The target is an HNH endonuclease family protein from Actinomycetes.

Target sequence: MKGRAPKTGYTRDEFGPAWADTDHNGCDTRNDILARDLANETFKPGTNNCVVAEGTLADKYTGTTINFVRGQDTSSDVQIDHIVPLSDAWQKGAQQLTADRRKEFANDPLNLMAADGPTNSAKGDKDAATWLPPNRAFRCEYVARQTAVKAKYQLWVTRAERDAIAGILTGCR

Starting binder sequence: DDERVRDLRAVIAERRRVLRRRRRGKRVSGRAVHRVVVAMALVFLEHFRVPDEEDRDIHREFIKVFVALIELMRRR

The predicted pose of the binder on its target:
Amino acid sequence: MKGRAPKTGYTRDEFGPAWADTDHNGCDTRNDILARDLANETFKPGTNNCVVAEGTLADKYTGTTINFVRGQDTSSDVQIDHIVPLSDAWQKGAQQLTADRRKEFANDPLNLMAADGPTNSAKGDKDAATWLPPNRAFRCEYVARQTAVKAKYQLWVTRAERDAIAGILTGCR
Amino acid sequence: DDERVRDLRAVIAERRRVLRRRRRGKRVSGRAVHRVVVAMALVFLEHFRVPDEEDRDIHREFIKVFVALIELMRRR
């Protein structure tokens, strides 16, 4: 367990480009996770089944079903969340990783989930001591996935964060 | 330190049984996967420190097992 490292020097770019679209026919990370997590997907014609146009999300953070429709005003209704947020990771060991390793972290499907946009915005960069999913049924999986991500990337937890995670896990037995 | 290694080894053995059942095409209960995942997370939190050189291989194996079980839980 360690305290927070300084946030100084954090920028999103330290984790590589946001959802790189290497070509208009390629499947960027965002569309890969949408295709994984949505049900009843349709795809934009001419995109080789990479660009998700519509689908339904059984949202784990809220426990509700959300209709995804790609569009200027609707795409943000479903966001791709970093389950361990990038800024949180930066303050807890990610600034000690190589740039390549941070890029892996930001694009790792283990740390990625399609989620309700408003709920994801409310979570922000908070850890388990300051935010948990409103859907109590998901909390066991949520903290277990955060723990696995932190183990994989050798990130630490603060004491408050550790106690919150352990408290949830003890109730899952 | 011997207690820590014993705990890690016990949890790894439990996970291998779950994966062995899956590889044989047998149904693996969601409760069994959930229980093992919870146990691994708790063990990791108790031993969340940099291991010495002799412990690095066991910790590396633990992390691989843990990640594999999280993926199994997610797909269910």

Every structure and outcome described here is a computed prediction, and none is a laboratory measurement.

Step 1 introduces V37I/V38T into the binder's second helix, and the pair is predicted to destabilize the complex with the target. Position 37 only grazes the target's A144, whether it holds valine or isoleucine. V38 rests against the target's L169 and C172, while threonine keeps only L169. Threonine is shaped like valine but trades a methyl group for a hydroxyl, which may suit this nonpolar patch poorly, although the substitutions are not tested separately. The starting design remains the running best.

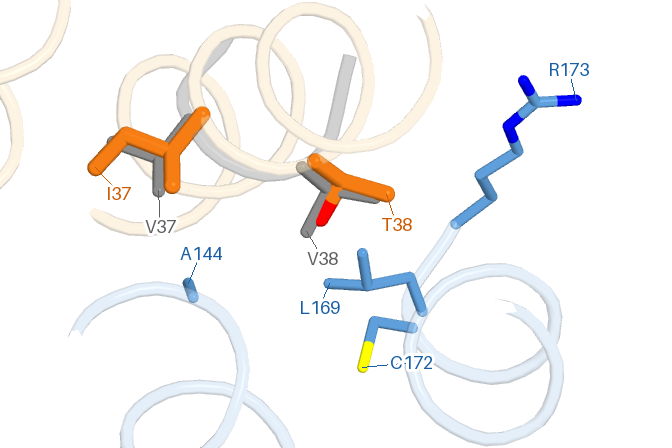
V38T and V37I near the target's A144, L169, C172 and R173, with old side chains in gray, new ones in orange and target residues in blue. Each close-up shows one of several predicted models, with close polar atoms joined by dashes; some don't hold up in repeat predictions, and the text doesn't count them.

Step 2 makes H34I/L45I, also in the second helix. This variant is likely to bind the target about as well as the running best. H34 lies against the target's C172, which isoleucine only brushes. L45 reaches the target's T147, I165 and A166, whereas isoleucine, which branches closer to the backbone, meets R162 instead. The contacts thin out with no evident cost, so these positions seem to allow some latitude. Neither substitution is kept.

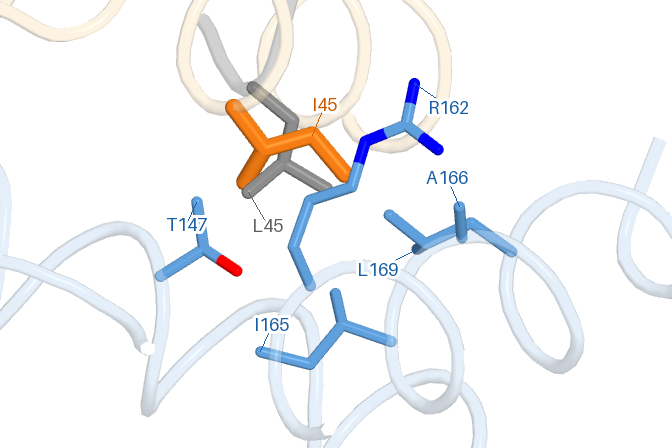
L45I with the target's T147, R162, I165, A166 and L169.

Step 3 tries L42F/E71R, which in this model appears to leave the binder worse at binding the target. Phenylalanine in the second helix keeps the leucine's contacts with the target's A166 and L169 and extends to T170 and R173. In the third helix, E71 has no lasting contact, but arginine brings a positive charge close to the target's K152. The binder's R74, already near the target's R36, now also has its charge close to R145. Repulsion may outweigh the larger contact surface, or the ring may simply fit badly. Both substitutions are dropped.

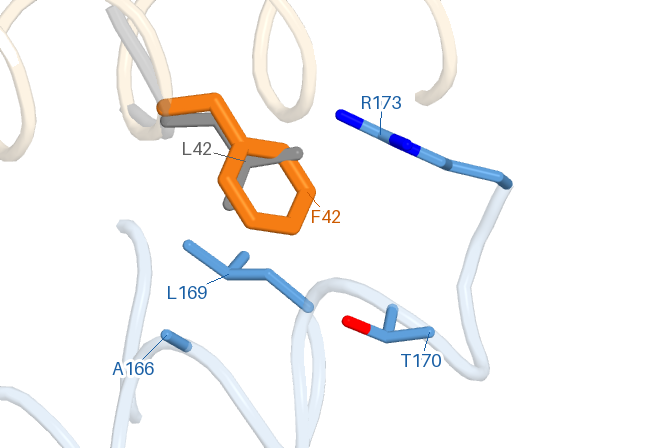
L42F with the target's A166, L169, T170 and R173.

Step 4 is A41K. With this substitution, the binder is predicted to grip the target far worse. A41, in the second helix, nestles against the target's T147 and L169. The lysine variant yields no reliable bound arrangement, so its contacts cannot be described. The likely explanation is that a long, charged side chain cannot be accommodated where a methyl group fits between the two proteins. Alanine stays.

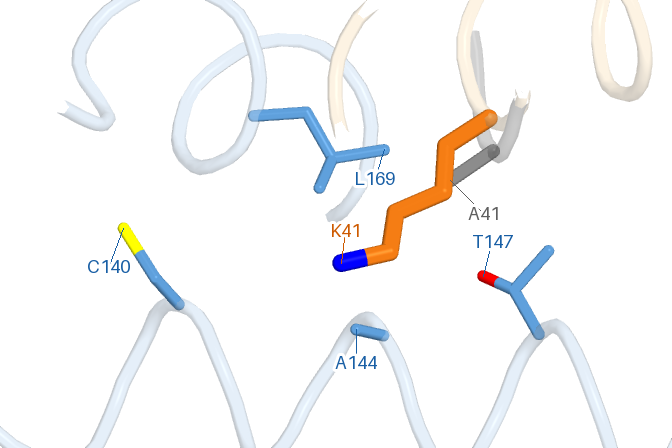
A41K with the target's C140, A144, T147 and L169.

Step 5 makes the A39E/I63V change, which is predicted to help binding. Position 39, in the second helix, has no persistent contact with the target before or after. In the third helix, valine at 63 touches the target's A151 and K152 just as isoleucine does. What is new is a hydrogen bond from the binder's H59 to the backbone of the target's A151. The shorter valine may let this helix settle closer, but the glutamate could also contribute, and the credit cannot be divided. A39E/I63V becomes the running best.

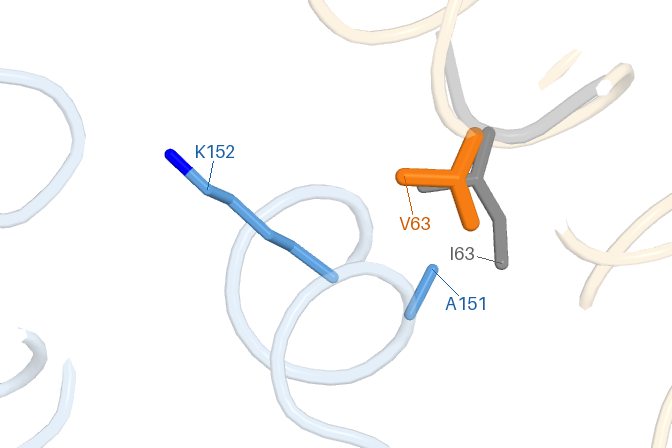
I63V with the target's A151 and K152.

Step 6 tests R74Q in the third helix. In terms of predicted binding, it is neither a gain nor a loss relative to the running best. Arginine lies against the target's R36, positive charge beside positive charge, while neutral glutamine leans on R145 instead. Removing that repulsion might be expected to help, but among other shifts the binder loses the H59 hydrogen bond, so the effects may cancel. R74 is retained.

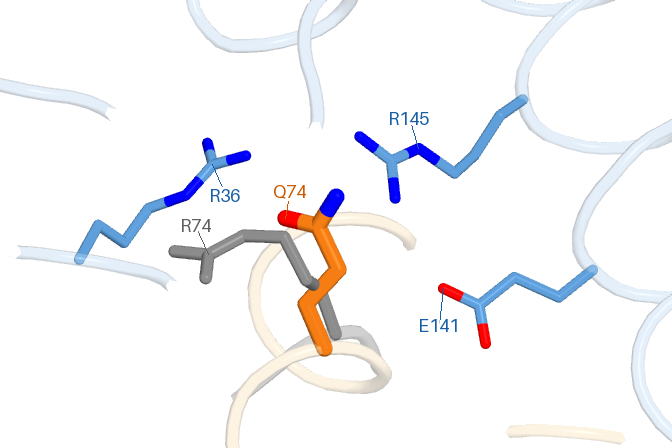
R74Q with the target's R36, E141 and R145.

Step 7 makes H59M/F66V, both in the third helix, and the modelled outcome is a greatly destabilized complex. In the running best, H59 bonds to the backbone of the target's A151, and F66 covers T147 and A148. The variant cannot be placed on the target with confidence. Methionine lacks histidine's polar ring nitrogens, and valine is much smaller than phenylalanine, so either or both could be responsible. The pair is discarded.

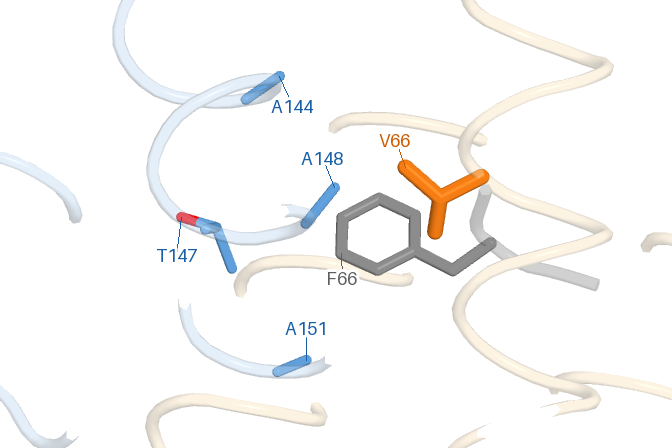
F66V with the target's A144, T147, A148 and A151.

Step 8 changes position 66 alone, with F66M. This variant is likely to bind the target less avidly than the running best. Methionine keeps the contact with the target's A148 but not with T147. The binder also loses the H59 hydrogen bond and the contact between its I70 and the target's A144. The target's side chains are short here, and a broad, rigid ring probably fills the space above them better than a flexible chain does. F66 stays.

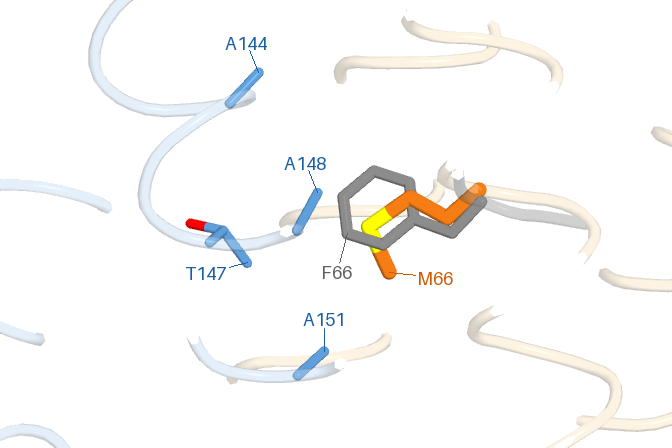
F66M with the target's A144, T147, A148 and A151.

Step 9 is R49Q, in the loop between the binder's second and third helices. In this model, it appears to leave the binder better at binding the target. Arginine makes no stable contact, whereas glutamine touches the target's M1 and forms a hydrogen bond to the backbone of V157. The second helix also adjusts: F44 gains the target's K150, A41 moves from T147 to A144, L42 loses A166, and L45 loses T147. A shorter, neutral side chain with an amide group is well suited to exposed backbone, and it plausibly anchors the loop. R49Q joins A39E/I63V in the running best.

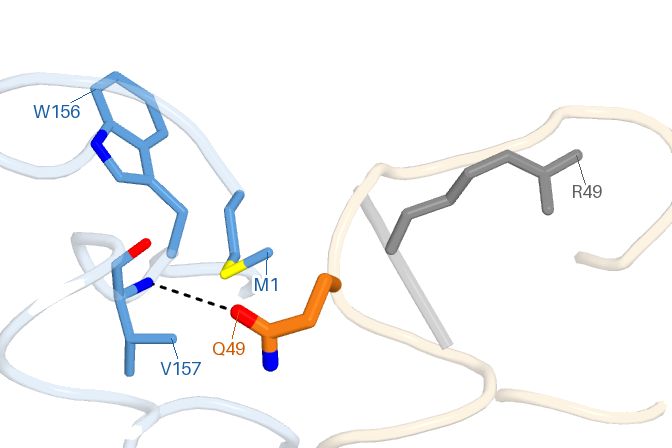
R49Q with the target's M1, W156 and V157.

Step 10 introduces A13R/A68G, with which the binder is expected to grip the target about the same. Position 13 is in the first helix and position 68 in the third, and neither engages the target with its old or its new residue. Glycine tends to weaken a helix, but no net cost shows here. The running best is unchanged.

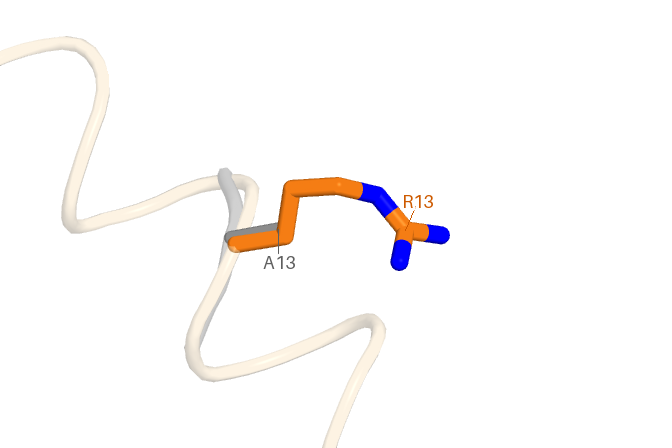
A13R, with no target residue close enough to be drawn.

Step 11 makes the D2R/F44I change, which is predicted to hurt binding. Position 2, at the start of the first helix, stays clear of the target. F44 spans the target's T147, K150 and A151, and isoleucine falls short of K150. The hydrogen bonds from the binder's Q49 and H59 both disappear as well. The ring may help seat this end of the interface, though the charge reversal at position 2 cannot be ruled out as a cause. Neither substitution is carried forward.

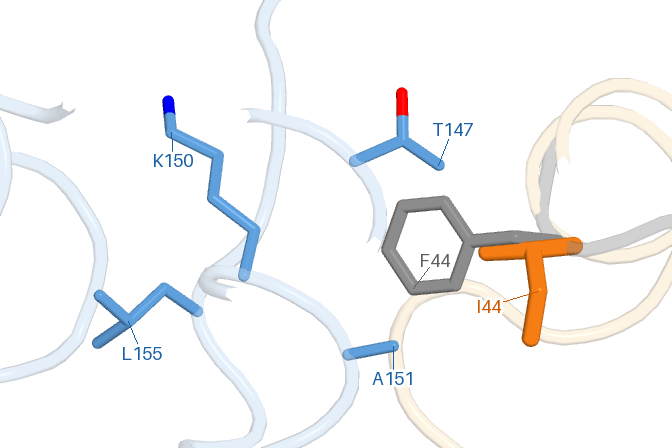
F44I with the target's T147, K150, A151 and L155.

Step 12 combines two substitutions already seen, as V37I/F44I. In terms of predicted binding, this is a large setback from the running best. Isoleucine at 44 again misses the target's K150, and position 37 still only skims A144. The binder's A41 loses that same alanine, and the H59 hydrogen bond is gone. The drop is steeper than with D2R/F44I, hinting that extra bulk at 37 carries a cost, although that residue's own contacts do not explain it. V37 and F44 remain.

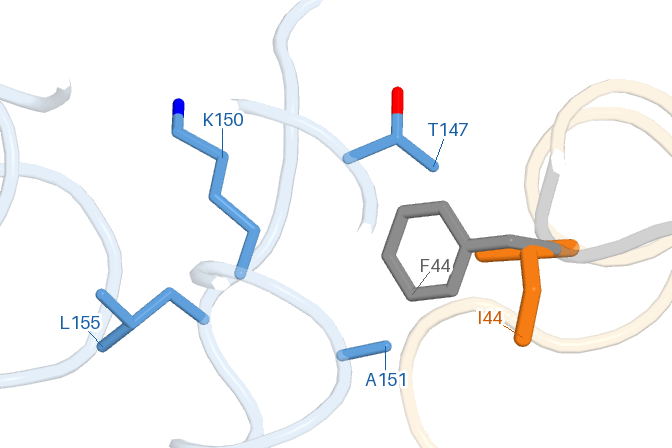
F44I with the target's T147, K150, A151 and L155.

Step 13 tries L42V/F44L, and the computed outcome is a less stable complex. Valine at 42 preserves the contact with the target's L169. Leucine at 44, like isoleucine, touches the target's T147 and A151 but not K150, and the binder's Q49 loses its hold on M1 and V157. New contacts elsewhere, including a salt bridge from the binder's R74 to the target's D37, evidently do not compensate. Every variant lacking F44 fares worse, which points to a need for the ring, though each carries a second substitution. This pair is also set aside.

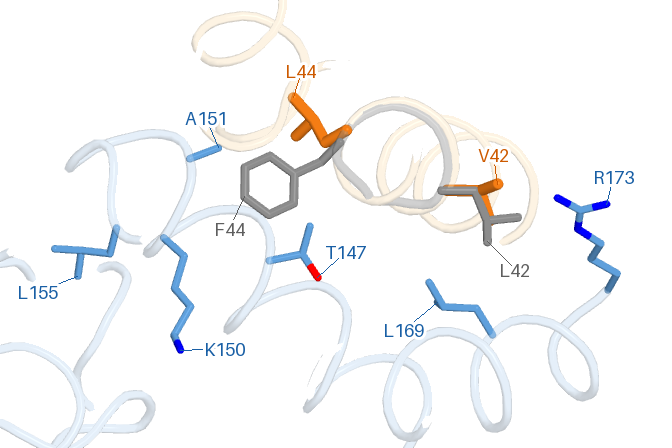
F44L and L42V with the target's T147, K150, A151, L155, L169 and R173.

Step 14 makes Q49G/F66I. The variant is likely to bind the target far less avidly than the running best. Glycine gives up the glutamine's contacts with the target's M1 and V157, and isoleucine at 66 reaches A148 but not T147. The binder's V67 and I70 also slip away from the target's L110 and A144, respectively. As with methionine, a nonpolar side chain at 66 seems insufficient without the ring, and the loop loses its anchor at the same time. Q49 and F66 are kept.

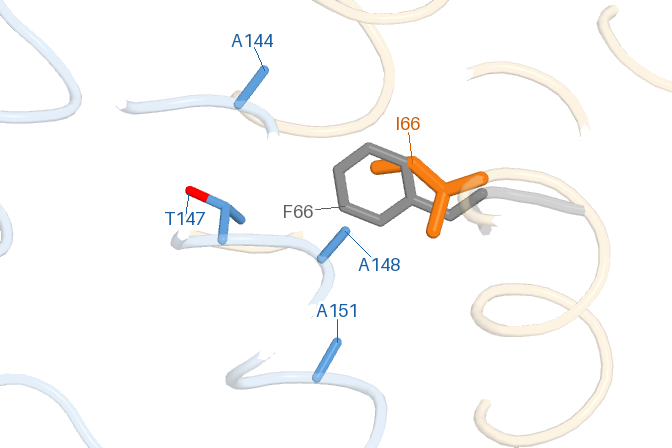
F66I with the target's A144, T147, A148 and A151.

Step 15 tests Q49G/H59M, which in this model appears to leave the binder much worse at binding the target. Glycine has only a glancing contact with the target's M1 and no bond to V157. H59 bonds to the backbone of the target's A151 and touches Q154, while methionine does neither. With F66 intact this time, the result suggests that the two polar residues matter in their own right, although their separate shares are unknown. The running best stands.

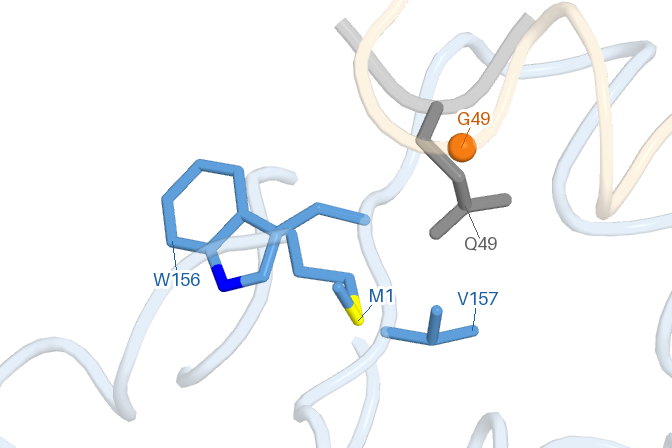
Q49G with the target's M1, W156 and V157.

Step 16 is R4E, in the first helix, and with it the binder is predicted to grip the target worse. Neither residue makes a sustained contact with the target, so direct contacts do not explain the result. The interface nevertheless shifts, with the binder's F44 losing the target's K150 and H59 losing its hydrogen bond. The charge reversal may act indirectly, perhaps through the binder's own fold. R4 stays.

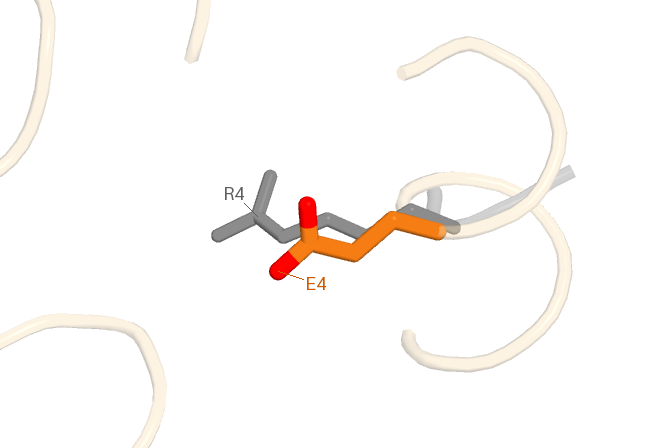
R4E, with no target residue close enough to be drawn.

The best design overall is A39E/R49Q/I63V. It is predicted to bind far better than the starting design, and its interface is modelled with confidence.

Final binder sequence: DDERVRDLRAVIAERRRVLRRRRRGKRVSGRAVHRVVVEMALVFLEHFQVPDEEDRDIHREFVKVFVALIELMRRR

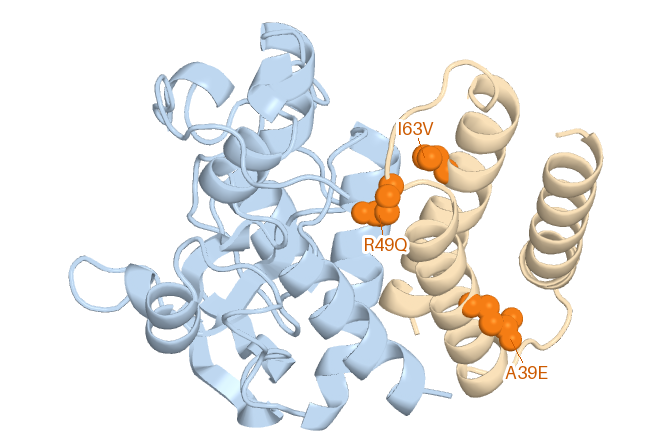
The whole final complex, with the target in pale blue, the binder in pale orange and the side chains that differ from the start as orange spheres.

For this target, the predictions favor a largely nonpolar face formed by the binder's second and third helices. At its center they favor a small residue at 41, against the target's A144 and L169, and phenylalanines at 44 and 66, which together cover T147, A148, K150 and A151. The evidence for the ring is most direct at 66. Around these, the binder's V38, L42 and L45 meet the target helix carrying I165 and L169, V63 lies against A151 and K152, and V67 and I70 reach L110. At the edge, the predictions favor polar residues that can bond to the target's backbone: glutamine at 49 for V157 and histidine at 59 for A151.

The clearest things to avoid are a long, charged side chain at binder position 41, loss of either aromatic ring, and removal of the two polar anchors together. More tentatively, the predictions disfavor a polar residue at 38, extra bulk at 37 or 42, and a positive charge at 71 beside the target's K152. Positions 13, 34, 45, 68 and 74 tolerate the substitutions tried, but R4E shows that even a residue away from the interface can affect predicted binding.